Researcher: The target is a DUF4387 domain-containing protein from Jannaschia, possibly just one domain of it. Our binder is an antibody Fv, numbered sequentially along each chain.

Target: MSELGQIVERIRSKNAGPFWITIDIFCNADGYERVVVIPTEVFAERLRASGLKRFDLPELNVVKISLPRPQIQGSARDRDMHGAALANVLTGMPVL

Starting design: VH: QVQLVQSGGGVVQPGRSLKLSCLASGYTLKYDWFNWVKQRPGRGLEWIGRIRARNDNTHYNQDFKDRFTISRDKSKNTLYLQMNSLRPEDTAVYYCARNDRSYLADWGQGTLVTVSS VL: DIQMTQSPSTLSASVGDRVTITCKASENIGYYLSWYQQKPGKAPKLLIYGIKFLHTGVPSRFSGSGSGTDFTLTISSLQPDDFATYYCGQLDGYSWTFGQGTKVEVK

In silico complex, binder last:
Amino acid sequence: MSELGQIVERIRSKNAGPFWITIDIFCNADGYERVVVIPTEVFAERLRASGLKRFDLPELNVVKISLPRPQIQGSARDRDMHGAALANVLTGMPVL
Amino acid sequence: QVQLVQSGGGVVQPGRSLKLSCLASGYTLKYDWFNWVKQRPGRGLEWIGRIRARNDNTHYNQDFKDRFTISRDKSKNTLYLQMNSLRPEDTAVYYCARNDRSYLADWGQGTLVTVSS
Amino acid sequence: DIQMTQSPSTLSASVGDRVTITCKASENIGYYLSWYQQKPGKAPKLLIYGIKFLHTGVPSRFSGSGSGTDFTLTISSLQPDDFATYYCGQLDGYSWTFGQGTKVEVK
């Protein structure tokens, strides 16, 4: 059992406007085949997210996850730190 | 919606060959894995192998690797199972099925092959 | 190779019964377990994926549970439409392995 961060090339989070976070999981071809089989609900449970949307981009070997930002009143800095924490939660996710 | 329509079965004698077809409709074959599954009468399900639509990579159950070949025709959205040197134990219903992530959500209706002297 | 063992092989039940079918893997398969229903002359139909997630259109009387190597399909109140054969299946890297099936038949 490997962790997601060990089998992918990069996990990047970024703002999609002020109320959404997008997480991109960049893979090579072999890693993509291992990641794309993960059910969407497994990502949602790992992130404790409701309203999660998923997009598989096989031409790019990317799995993209979009979710509502966990709401914290504050600066754009607070939103950036929440995104980084979510990317780290995915990095440690076990993958068969 | 997604549909897999199968054809190509029948009754054949031992030692002969058959080629089964699985026509996909309602989506493209561009990226998905497609599987062939065998079910002998009154028996369970046995995976034969799969083909990656993106690049035609194949994987096989070792028990079938030497006699069965999976291929496809991109222009016809059709998957094939070529079965050679058929034996009586190959008598079965054969299904094609599409991987949706880690499960098989879409199945063809099945094709009966009977191998009998 | 991973082996999947279902029990029981056959189960006699009446409408309204709670039905439990088990599937045991020879090693940890994570969450890559699915359940299928098959009626005579028909293709298998997906019921549950990822151990516990209901496929679209599957009645809520079906549920899945388990972890690691031990998994359960439960029908909370058996209906006439539920007399069928049930299979567990799992994806191990690139290959599929199925349990031998459990036939649920009229008592």

What is the site like?

Modeller: A hydrophobic loop, V37, I38 and P39, lies among acidic residues: E33, E41, E45 and E59 in helices and D56 in a strand. Binder residues carry VH or VL here; the rest are the target's. All structures and binding effects we discuss are computed, not measured.

Researcher: If we swap in VH Y31F, does the binder hold on any differently?

Modeller: Not really; the prediction is about the same. Removing this CDR-H1 hydroxyl costs a hydrogen bond to E59, but the ring still lies against P58 and E59, so that bond seems dispensable. The starting design remains the running best.

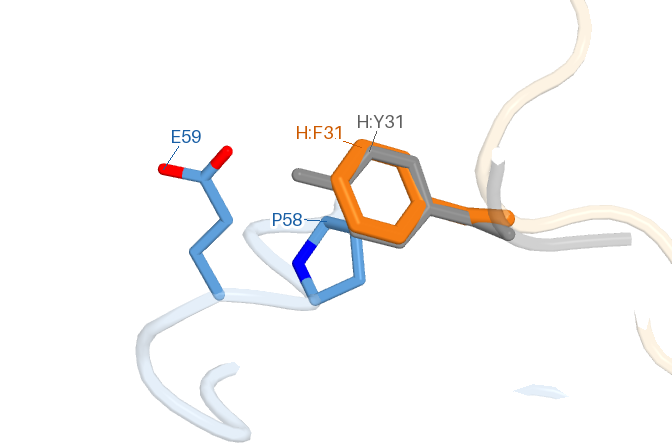
VH Y31F beside target P58 and E59, with the old side chain gray, the new one orange and target residues blue. Here and below, any dashes link polar atoms that lie close in one sampled model; the text follows the consensus of the predictions, so the two can differ.

Researcher: Briefly: VH R101G with VL I29F and Y31P, and binding?

Modeller: Predicted to impair it greatly, with no reliable docking. VH R101, in CDR-H3, normally forms a salt bridge with D56 and rests against V37 and the target's R54, despite their like charges. VL Y31 covers I38, P39 and V42, while VL I29 only grazes L96. Glycine and proline probably cannot replace those large side chains.

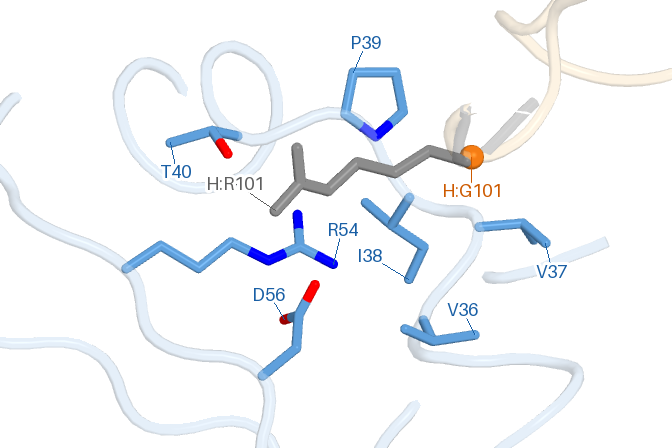
VH R101G, overlaid on the earlier pose, near target V37, R54 and D56.

Researcher: Assume VH R101S and VL K52Q are introduced. Is binding predicted to drop?

Modeller: Yes, steeply, and the mutant's placement is uncertain. Both substitutions remove positive charges that pair with target acids, D56 for VH R101 and E45 for VL K52. Either loss could be responsible.

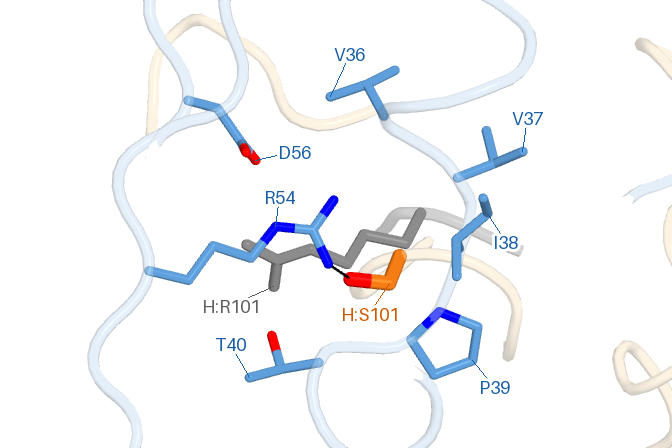
VH R101S near target V37, R54 and D56.

Researcher: Is combining VH Y31N, VH R54K and VL Y49Q harmful or helpful?

Modeller: Very harmful, the prediction suggests. VH N31 touches P58 but loses E59. VH K54 keeps the hydrogen bond to the P58 backbone but not arginine's bond to N61. VL Q49, in the framework, still bonds to E41 but no longer packs against it or P39. Losing the rings may matter most, though nothing isolates that.

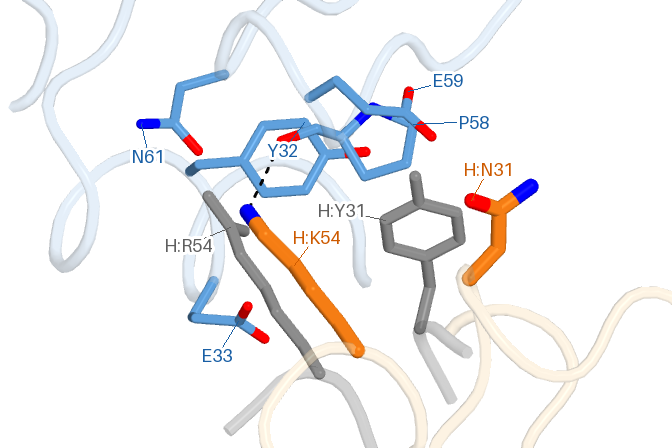
VH R54K and Y31N with target P58, E59 and N61.

Researcher: I'd welcome your opinion on whether VL Y31R, Y49R and F53I push affinity up or down.

Modeller: Far down, as modelled, with no convincing complex. These rings normally cover the stretch from I38 to E45. Arginine might seem suited to an acidic target, but this patch probably needs flat, nonpolar surfaces.

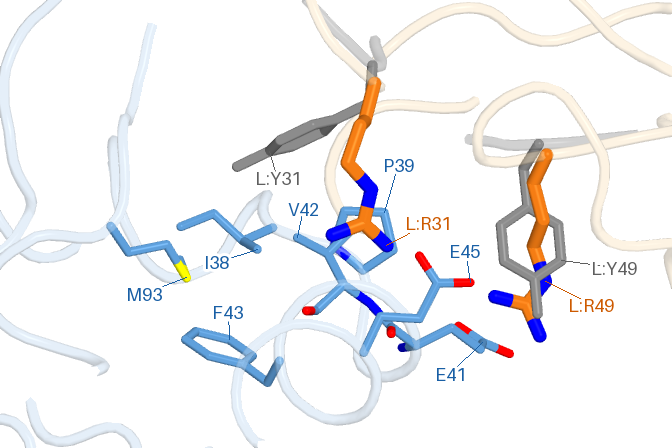
VL Y31R and Y49R, overlaid on the earlier pose, near target I38, P39, E41 and V42.

Researcher: Can you tell me whether VL Y31F damages the interface?

Modeller: No, it is predicted to benefit binding, and becomes the running best. The CDR-L1 ring still covers I38, P39 and V42, a greasy patch that plausibly prefers it without a hydroxyl. Elsewhere, VH R101 and VL Y32 gain hydrogen bonds to the backbones of V36 and L96, respectively, while VH K30 loses its salt bridge to E59 and VL Y32 leaves V37.

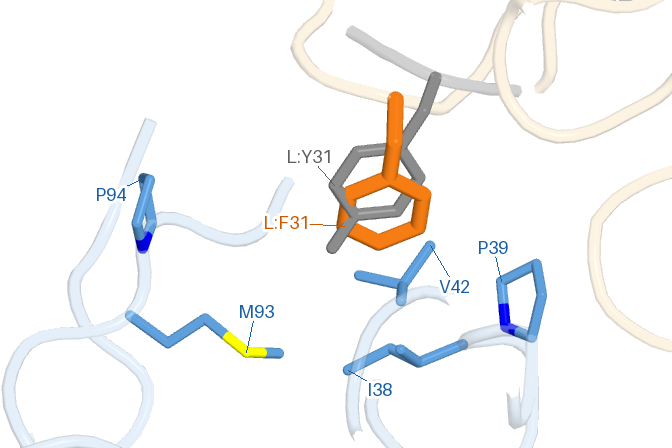
VL Y31F against target I38, P39 and V42.

Researcher: If we add VH A53V, does the hold change?

Modeller: Not really, by prediction. Neither side chain at this CDR-H2 position makes lasting contact with the target. We keep the alanine.

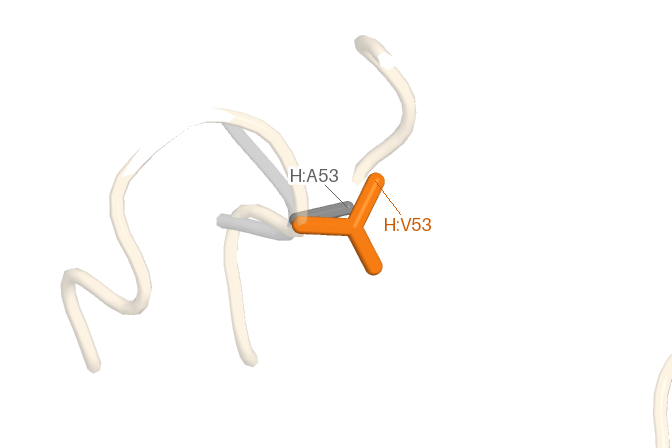
VH A53V, with no target residue close enough to draw.

Researcher: Briefly: VH Y31R, VH S102M and VL F53H?

Modeller: Expected to impair binding severely; no dependable pose emerges. VH S102 sits against V37 and hydrogen-bonds to its backbone, so methionine may crowd it. The mutant also changes the rings against P58 and E59 and against E41 and E45, leaving the cause open.

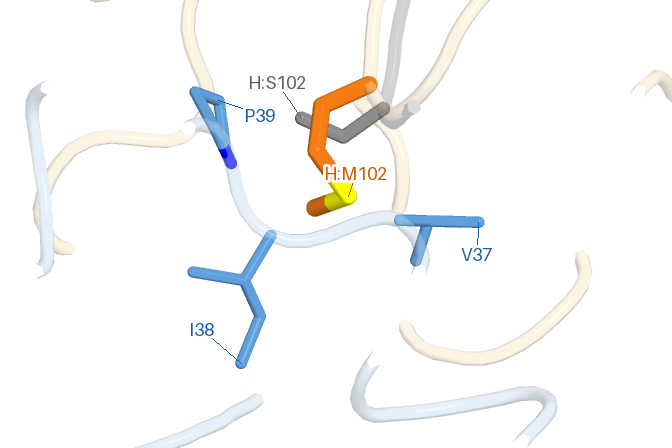
VH S102M beside target V37, I38 and P39.

Researcher: Assume VH R101K, VH S102E and VL L91I. Is binding predicted to drop?

Modeller: Yes, sharply, again without a trustworthy pose. All three positions normally touch V37. Lysine keeps the charge but lacks arginine's broad hydrogen-bonding head, glutamate brings negative charge to an acidic site, and isoleucine branches differently. Any could disturb the fit.

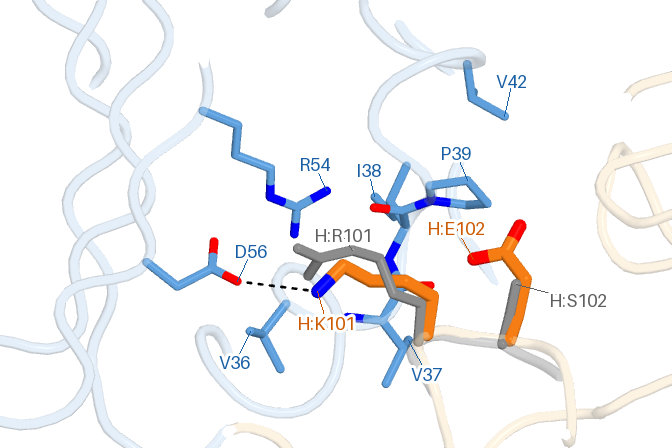
VH R101K and S102E near target V36, V37 and D56.

Researcher: Is VH R52Q with VL K52S and F53Y harmful or helpful?

Modeller: Strongly harmful, in the prediction. VH Q52 reduces a salt bridge with E33 to a hydrogen bond, and VL S52 lets go of E45. VL Y53 adds a hydrogen bond to E45, apparently too little compensation. The backbone bonds to V36 and L96 also disappear.

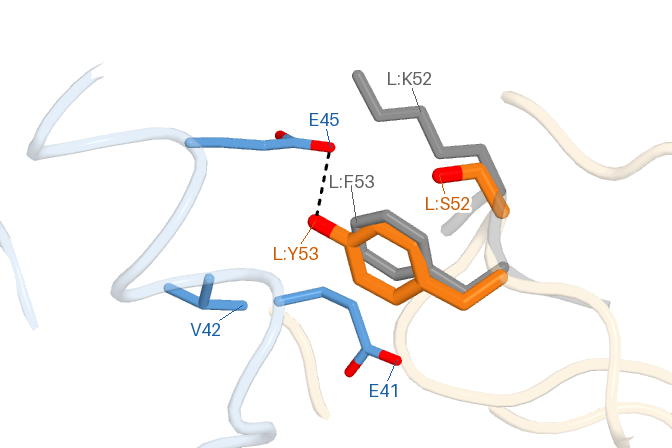
VL F53Y and K52S with target E41, V42 and E45.

Researcher: Your opinion on VH W33F, VH R52N and VL D92N: affinity up or down?

Modeller: Up, as computed, making this the running best. VH F33 gives up tryptophan's hydrogen bond to E33 but extends its packing to V36 and V37. VH N52 only hydrogen-bonds to E33, yet VH R50 takes over the salt bridge, so which residue supplies the charge may be flexible. VL N92 sheds a negative charge and brushes L96. VL N28 reaches M1, while VH S102 loses some contact with V37. No substitution can take sole credit.

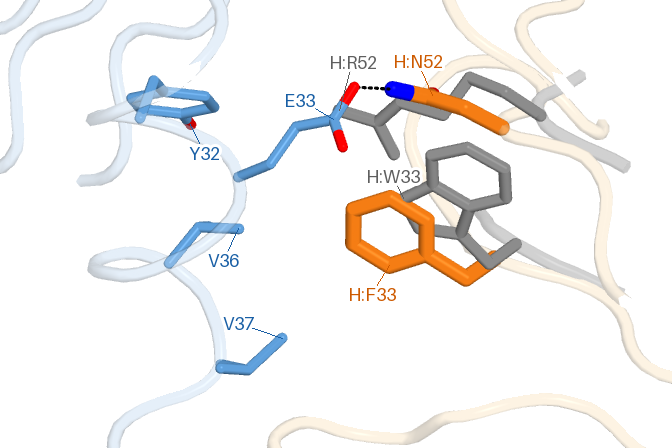
VH W33F and R52N with target E33, V36 and V37.

Researcher: Can you tell me whether VH F33Q, VH S102P and VL L91H damage the interface?

Modeller: Yes, predicted binding suffers badly. VH Q33 loses V36 and V37 and scarcely reaches E33, and VL H91 only skims V37. VH P102 packs against V37 and P39, but proline has no amide hydrogen, and the backbone-to-backbone bond with V37 goes. Together they probably loosen the grip on that valine.

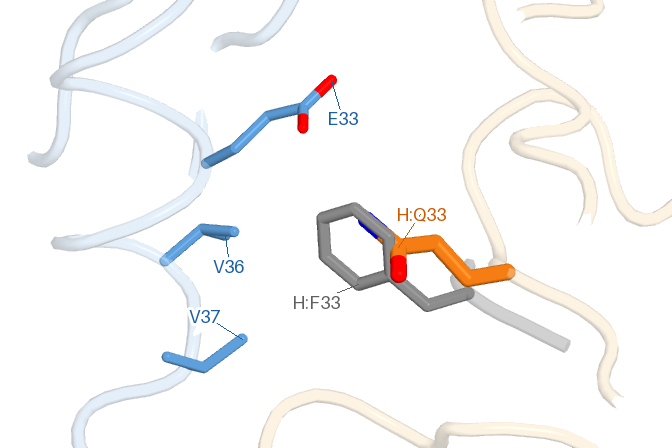
VH F33Q near target E33, V36 and V37.

Researcher: If we swap in VH N55G and VL Y32W, does it hold differently?

Modeller: Yes, the modelled hold is much weaker. VL W32 still lies against V95 and L96 but lacks tyrosine's bond to the L96 backbone. VH G55 loses a marginal contact with E33 and may loosen CDR-H2. Although VH N57 gains a bond to E33, those from VH R54 to P58 and VH Y31 to E59 vanish.

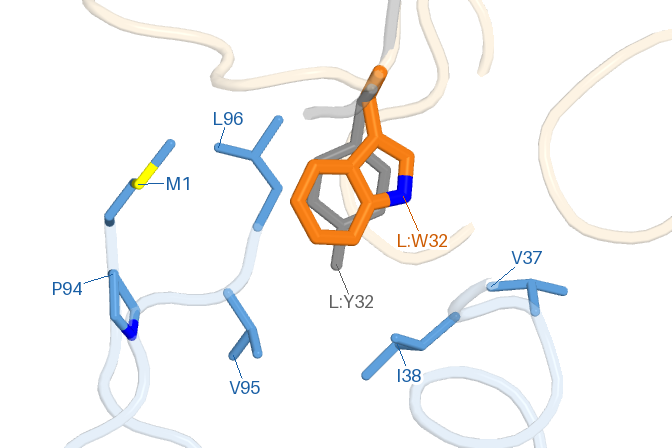
VL Y32W beside target V95 and L96.

Researcher: Briefly: VH R50Y with VL Y32V?

Modeller: Predicted to impair binding heavily. VH Y50 and VH H59 hydrogen-bond to E33, but the salt bridge is gone, as is VH R101's bond to V36. VL V32 seems too short for V95 and L96, and loses both.

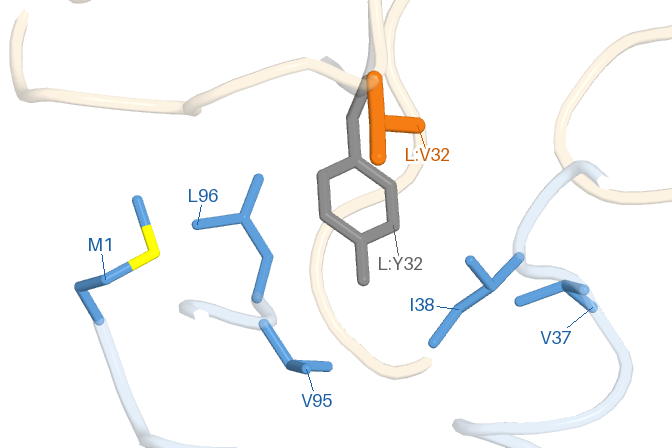
VL Y32V near target V95 and L96.

Researcher: Assume VH N99I, VH R101F and VL F53L. Is binding predicted to drop?

Modeller: Yes, by a lot. VH F101 packs along V37 to P39 but cannot pair with D56 or bond to the V36 backbone. VH I99 still just grazes V37, and VL L53 still touches E41, so arginine's lost polar contacts are the likeliest explanation.

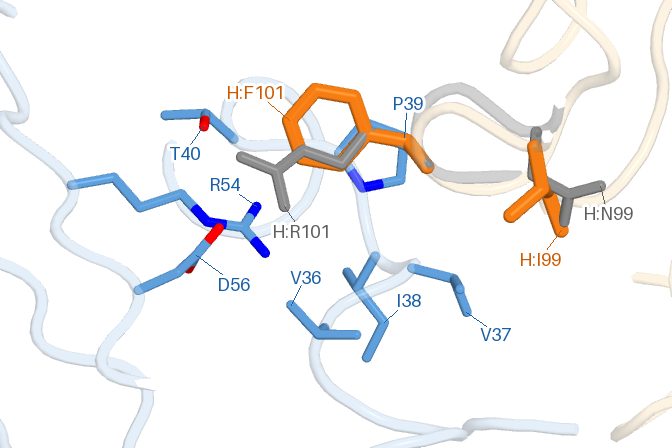
VH R101F and N99I near target V37, P39 and D56.

Researcher: Is VH L29I with VH Y31F harmful or helpful?

Modeller: Helpful, the prediction says, and it becomes the running best. VH F31 keeps its packing on P58 and E59 without the hydrogen bond, and VH S102 regains a bond to the V37 backbone. Neither residue at VH 29 steadily touches the target. VH Y31F alone was neutral earlier, so the isoleucine or the changed background may matter; the contacts don't settle it.

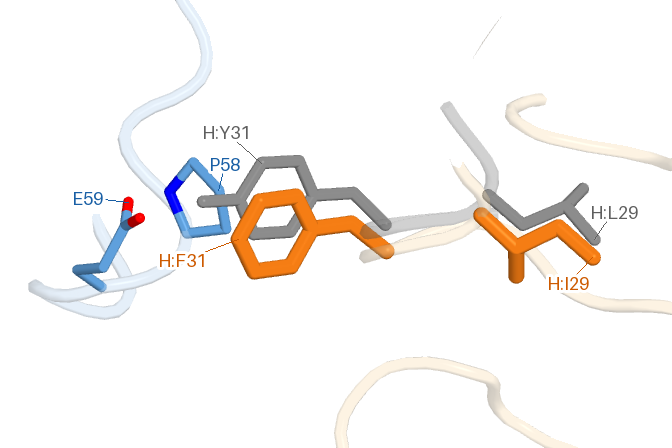
VH Y31F and L29I with target P58 and E59.

Researcher: Which design is best overall?

Modeller: That last mutant, with VH L29I, Y31F, W33F and R52N, plus VL Y31F and D92N. Its predicted binding is far better than the starting design's, and its interface is modelled with confidence.

Final design: VH: QVQLVQSGGGVVQPGRSLKLSCLASGYTIKFDFFNWVKQRPGRGLEWIGRINARNDNTHYNQDFKDRFTISRDKSKNTLYLQMNSLRPEDTAVYYCARNDRSYLADWGQGTLVTVSS VL: DIQMTQSPSTLSASVGDRVTITCKASENIGFYLSWYQQKPGKAPKLLIYGIKFLHTGVPSRFSGSGSGTDFTLTISSLQPDDFATYYCGQLNGYSWTFGQGTKVEVK

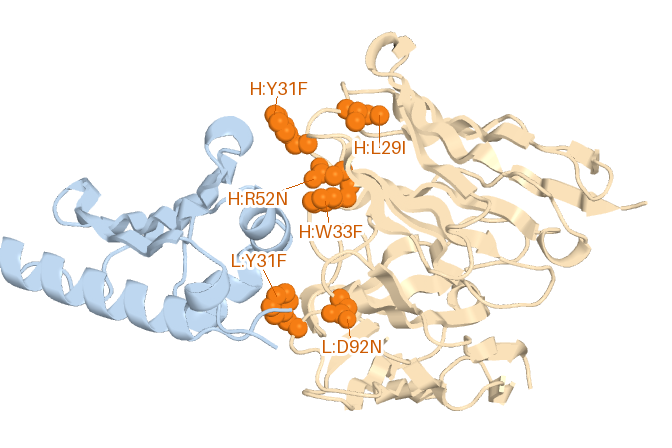
The whole final complex, with the target pale blue, the binder pale orange and substituted side chains as orange spheres.

Researcher: So what does this target want from a binder?

Modeller: The predictions favor nonpolar cover from V36 to V42, supplied by phenylalanines at VH 33 and VL 31 and leucine at VL 91, with a small serine at VH 102 bonding to the V37 backbone. They favor rings at VH 31, VL 49 and VL 53, and tyrosine at VL 32 for V95 and L96. The acids are best met by positive partners: VH R101 for D56, VH R50 for E33 and VL K52 for E45. VH R54 adds hydrogen bonds to P58 and N61.

Avoid stripping those charges without a replacement, trading the rings for small or charged side chains, or putting bulk or proline at VH 102. Those warnings all come from combined substitutions, so each individual position is less certain than the overall pattern.